Side-chain substitutions in a minibinder against a DUF413 protein

The target is a DUF413 domain-containing protein from Haemophilus influenzae.

Target sequence: MAASFSVTRRFFDDKNYPRGFSRHGDYTIKESQVLEQYGQAFKALDLGEREPATKEEKDFVAFCRGERAAETFFEKTWNKYRTRINTKNVFTPYLVM

Starting binder sequence: SFDYIDKAAEVLKEKFKEYEKSGSKELYKQLLYEMRETFSNILKEHGITDKEDPAFKYWRKRRDEVFDLAYAFYRKVKAQQ

Predicted complex (target, then binder):
Amino acid sequence: MAASFSVTRRFFDDKNYPRGFSRHGDYTIKESQVLEQYGQAFKALDLGEREPATKEEKDFVAFCRGERAAETFFEKTWNKYRTRINTKNVFTPYLVM
Amino acid sequence: SFDYIDKAAEVLKEKFKEYEKSGSKELYKQLLYEMRETFSNILKEHGITDKEDPAFKYWRKRRDEVFDLAYAFYRKVKAQQ
């Protein structure tokens, strides 16, 4: 079995965090490290680019889909991140044209 | 009845068909956000917390159906770009 949340590169968000996650007052050092180290995997799982393989990844996807609340530090960190970037780029998902 | 779950699921499926037509990454992200919020709010608004509740089981079935459809469209569009 592959290790949980494997990545091929560090995760950045130059649009919302041009100086890195730790230099904008939004995240602790630990949260910033988690985002940098695992964010590629979090994003791929959340978007459906990658199928979850481990229990931790399956639980993470269940959190992403709204079945469970964020419980682990990884889930809480990703929830904080995606909530903040969605607030900055507010969508109106229920607009009917 | 579970009409409120069915109605939400069918609306979302139609919206993801629009994503398949356009191939817009921004539309996909917007629809994923909308889908997550829609299904999460159903649980909150109807007080559905017990995994053994028939409403929870039906909600999970329909939610998984729509997510699987969305992922299939995303992968198809990405492969064509």

All structures and outcomes here are computed by structure prediction rather than measured, and real binding may differ.

1. L32F is predicted to be deleterious. In the binder's second helix, L32 packs against target L47, whereas with phenylalanine the complex has no reliable placement. The ring is also hydrophobic, but may be too broad and rigid for a space that leucine fits.

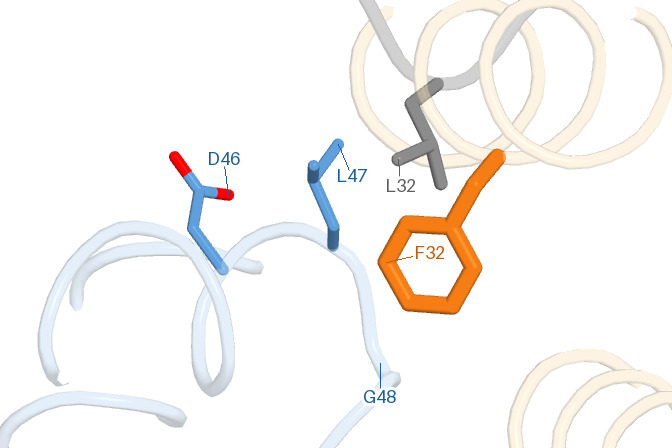
L32F beside target D46, L47 and G48, with the old side chain gray, the new one orange and target residues blue. In every panel, a dashed line is a polar contact in that particular model; only those that persist from model to model count as bonds in the text.

2. E37Y is predicted to be neutral. Neither side chain at this second-helix position makes a lasting contact with the target, which probably explains why an acid can give way to an aromatic ring. The starting design remains the parent sequence.

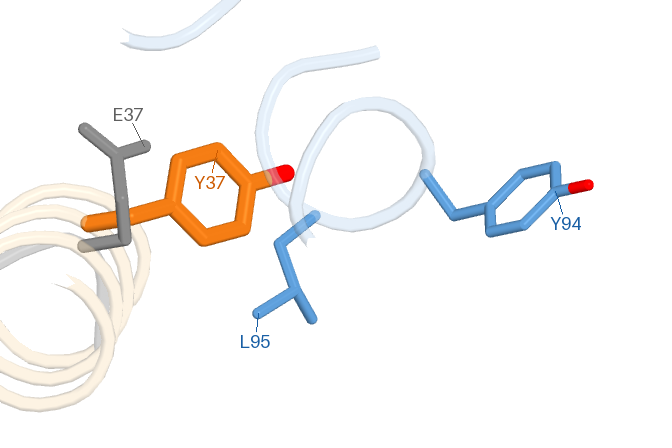
E37Y with target Y94 and L95.

3. With K29E, the modelled interface improves. Binder K29, in the second helix, lies close to target K43, pairing two positive charges. Glutamate replaces that likely repulsion with a salt bridge and also packs against target L47. This candidate becomes the parent sequence.

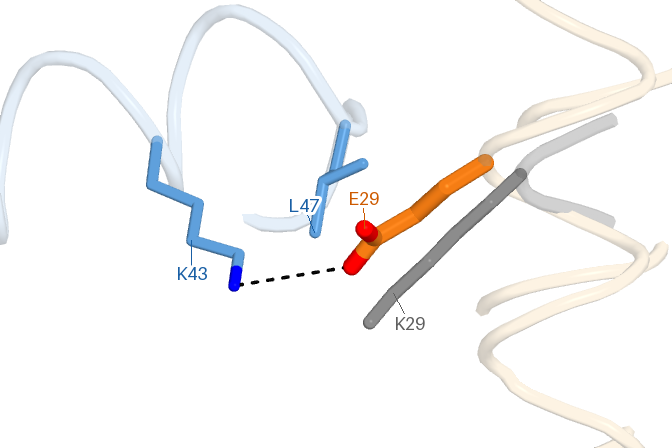
K29E with target K43 and L47.

4. R63L brings a large predicted loss. From the binder's third helix, R63 rests against target E67 and forms a salt bridge with it. Leucine has neither the charge nor the reach for that pairing, a plausible reason why the candidate finds no convincing binding position.

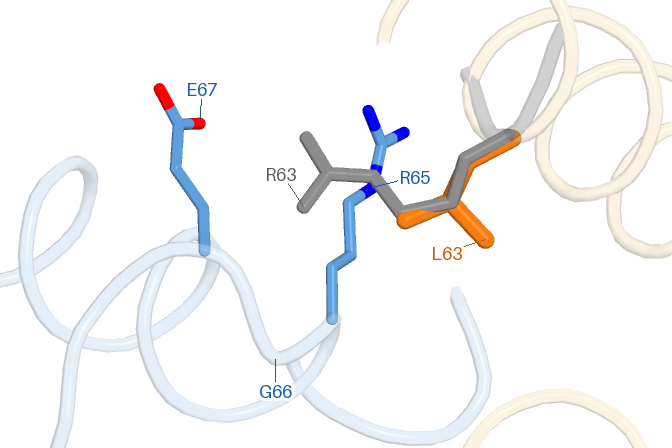
R63L, laid onto the earlier design's pose, with target R65, G66 and E67.

5. L32R is predicted to impair binding severely. The leucine's contact with target L47 gives way to an uncertain arrangement of the two chains. A charge is costly to bury against a hydrocarbon side chain, and together with L32F this suggests that the site selects for both shape and nonpolar character.

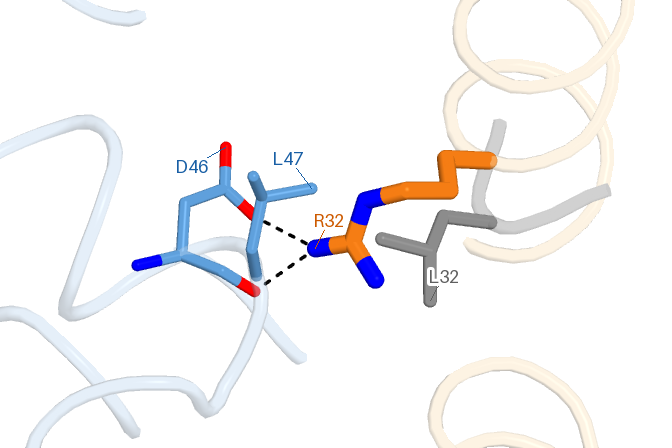
L32R with target D46 and L47.

6. Y74V is predicted to be beneficial. In the binder's third helix, tyrosine packs against target L47 and E49, while valine lies against G48 and E49, perhaps because its compact shape lets this target loop approach more closely. Binder K25 gains a salt bridge to target E49, and binder R63 leaves target E67 to form a hydrogen bond with the backbone of R65. The binder also loses the salt bridge from R60 to target E67 and the hydrogen bond from Y71 to target R65. V74 is carried forward.

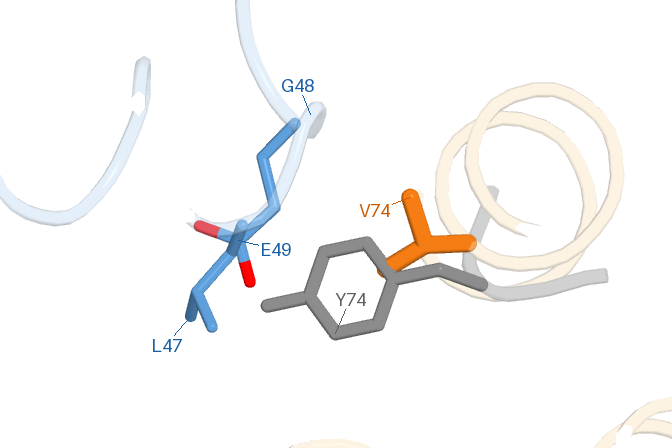
Y74V with target L47, G48 and E49.

7. Under Y28F, the modelled interface deteriorates sharply. Binder Y28, in the second helix, both packs against target L47 and forms a hydrogen bond to its backbone. Phenylalanine lacks only the hydroxyl, yet the binder can no longer be placed with confidence, suggesting that this bond helps fix its position.

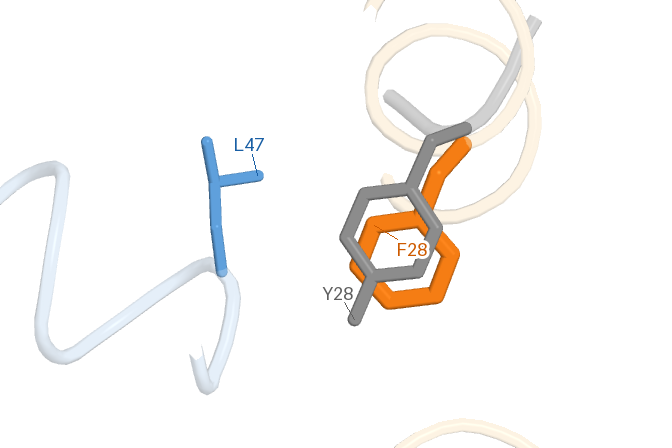
Y28F with target L47.

8. Q30I yields neither a predicted gain nor a loss. This second-helix glutamine touches target F91 in the starting design but has no persistent partner in the current parent sequence. Isoleucine finds none either, so its added hydrophobicity apparently goes unused, and Q30 stays.

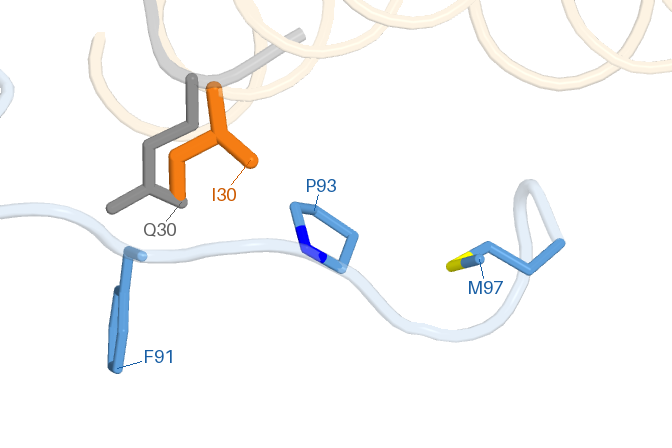
Q30I with target F91, P93 and M97.

9. R63S is predicted to impair binding. The binder's arginine now donates a hydrogen bond to the backbone of target R65. With serine, the binder docks differently, and the new side chain bonds to target R23. As with leucine, a shorter, uncharged residue seems unable to hold the original arrangement.

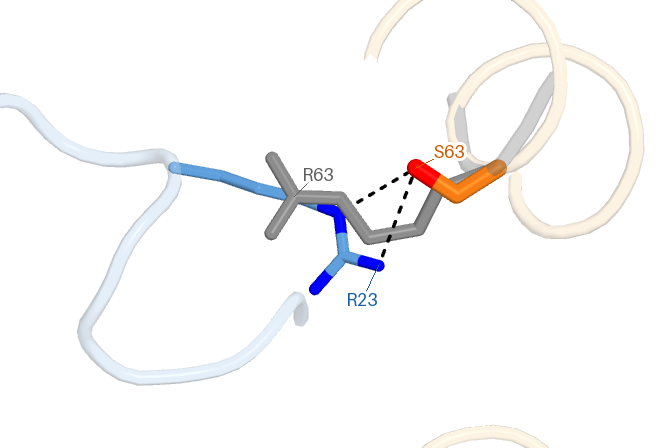
R63S with target R23, the old binder laid onto the new pose.

10. The substitution Y71F is predicted to be strongly deleterious. Binder Y71, in the third helix, packs against target L47, G48 and R65, but the phenylalanine candidate has no well-defined binding mode. The hydroxyl seems to matter, although it makes no steady hydrogen bond in this parent sequence, so the contacts do not explain the loss.

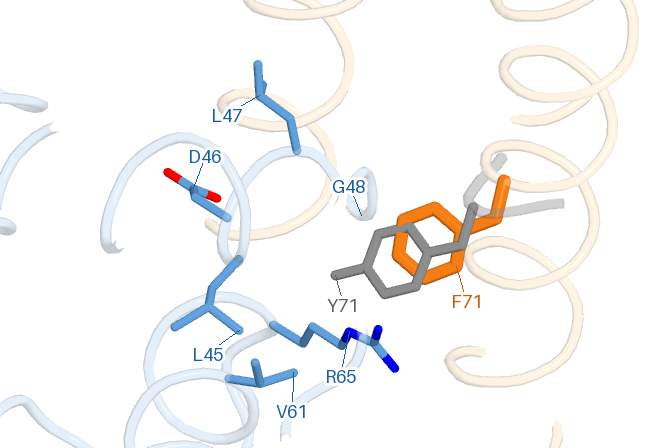
Y71F with target L45, D46, L47, G48, V61 and R65.

11. For Y71P, the predicted loss is large. Again the binder cannot be positioned reliably. Proline removes the ring that spans target L47, G48 and R65, and because it lacks a backbone amide hydrogen, it may also distort the third helix.

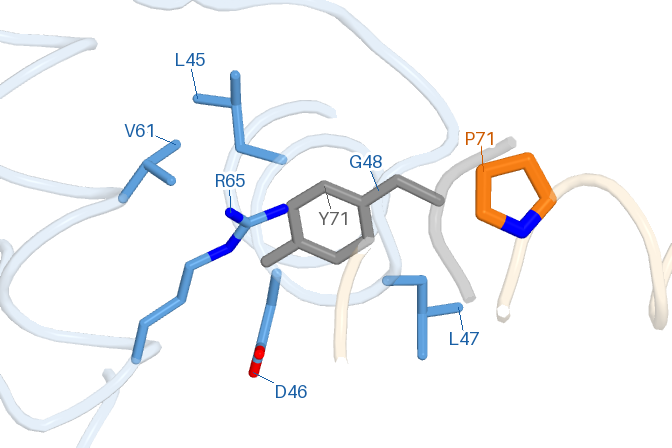
Y71P with target L45, D46, L47, G48, V61 and R65.

12. E29K, which restores the starting residue, is predicted to impair binding greatly. The glutamate's salt bridge to target K43 and its packing on L47 disappear, and lysine rests against target Y94 instead. Binder K25 and R63 also lose their links to target E49 and the R65 backbone. The reversal supports the inference that target K43 favors an opposite charge here.

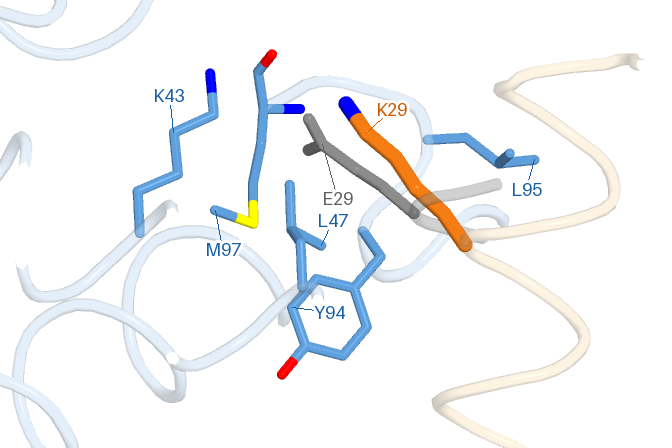
E29K with target K43, L47, Y94, L95 and M97.

13. Y33L gives a predicted gain. At this second-helix position, tyrosine lies against the polar target residue N86, whereas leucine packs against F91, plausibly a better match for a nonpolar side chain. Binder R36 also gains a hydrogen bond to the backbone of target C64. The gain comes despite the loss of salt bridges from binder D64, R75 and K78 to target R65, E51 and E49, respectively. This candidate is the new parent sequence.

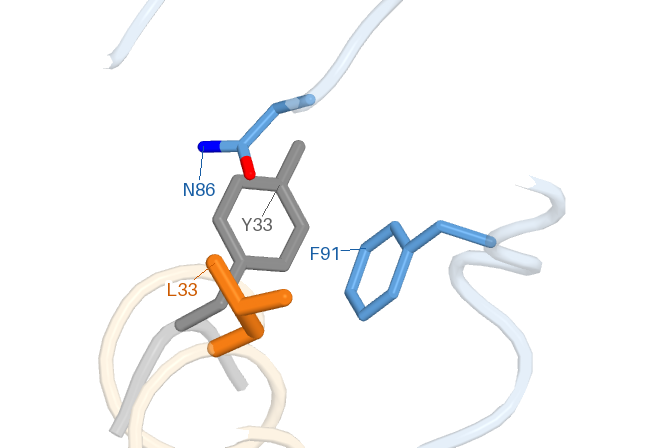
Y33L with target N86 and F91.

14. With Y71A, the modelled interface deteriorates greatly. In this parent sequence, binder Y71 forms a hydrogen bond to the backbone of target D46 while packing against L47, G48 and R65. Alanine touches only G48, and the binder shifts, drawing its E29 and V74 away from target L47 and G48. New salt bridges from binder R60 and R63 to target E67 do not compensate. Taken together, the substitutions here suggest a need for both ring and hydroxyl.

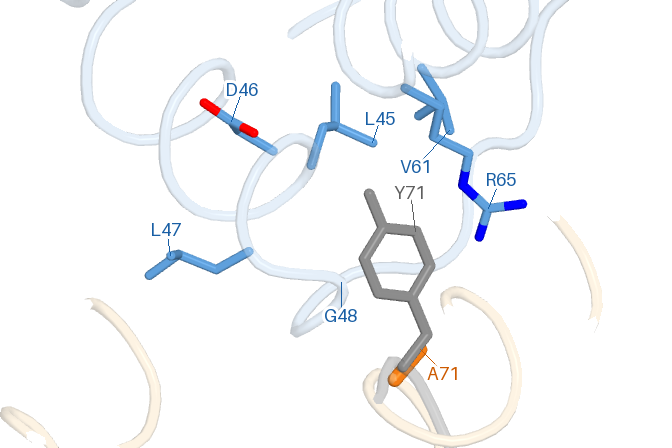
Y71A with target L45, D46, L47, G48, V61 and R65.

15. M35A is predicted to be highly deleterious. Neither residue at this second-helix position keeps contact with the target, so the effect is presumably indirect; methionine may support the packing of the binder's own helices. Binder D64 loses its backbone hydrogen bond to target R65, Y71 its bond to target D46, and V74 its packing on target G48. Polar contacts appear elsewhere, including one from binder R63 to target E67, without offsetting the change.

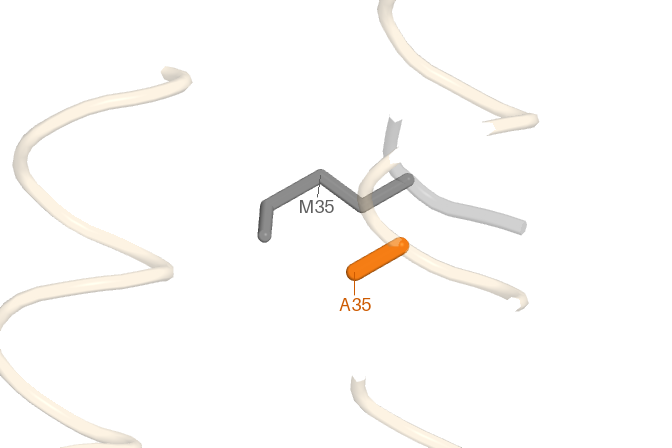
M35A, with no target residue near enough to be drawn.

16. E37M leaves predicted binding essentially unchanged. Binder E37 now packs against target F91, while methionine only grazes target Y94, and binder K78 regains its salt bridge to target E49. As with tyrosine, the position appears tolerant, and the parent sequence keeps E37.

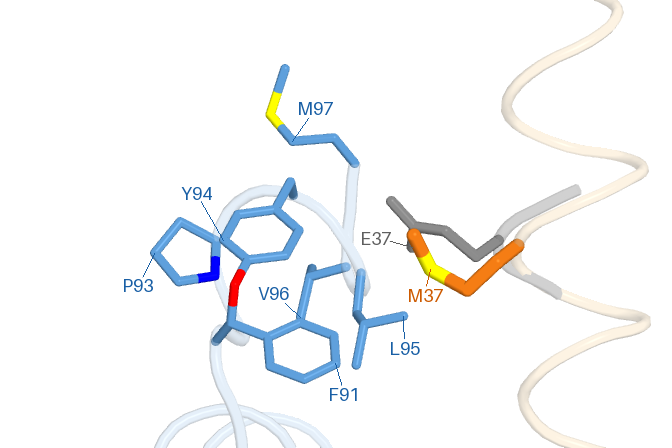
E37M with target F91, P93, Y94, L95, V96 and M97.

17. V74L results in a large predicted loss. Valine packs against target G48 and E49, but leucine keeps only E49. Hydrogen bonds from binder D64, Y71 and R75 to target R65, D46 and G48 are lost, while binder R60 and R63 pair with target E67 and binder L33 meets target N86. Leucine, like the original tyrosine, extends farther than valine and may hold the helix away from the loop.

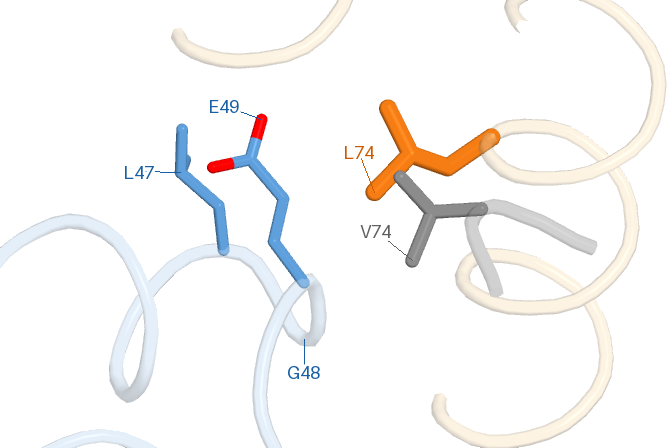
V74L with target L47, G48 and E49.

The best design is candidate 13, which combines K29E, Y74V and Y33L. Its interface is predicted with confidence and is a large computed improvement on the start.

Final binder sequence: SFDYIDKAAEVLKEKFKEYEKSGSKELYEQLLLEMRETFSNILKEHGITDKEDPAFKYWRKRRDEVFDLAYAFVRKVKAQQ

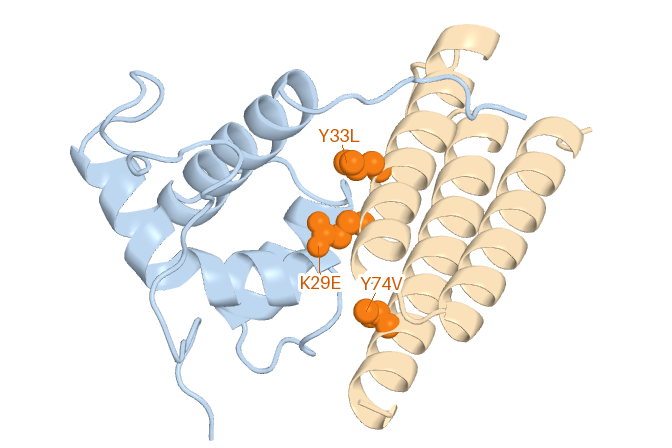
The final complex, with the target pale blue, the binder pale orange and side chains that differ from the start as orange spheres.

The predictions favor a binder that fits closely around target L47 and the adjoining loop. Tyrosines at binder positions 28 and 71 combine packing with hydrogen bonds to the target backbone, and phenylalanine replaces neither. Position 32 favors leucine against target L47, position 74 a compact valine against G48 and E49, and position 33 leucine against F91. Position 29 favors glutamate opposite target K43. Around these, binder K25 and D68 form salt bridges with target E49 and R65, and binder R36 and R75 bond to the target backbone, although these residues are untested.

The predictions also favor keeping binder M35 and R63, even though neither has a steady target contact in the final design, while positions 30 and 37 tolerate the substitutions tried. They disfavor lysine at 29, an aromatic ring or arginine at 32, larger side chains at 74, and proline or alanine at 71. Extra salt bridges to target E67 do not make up for a poorer modelled fit along target D46 to G48.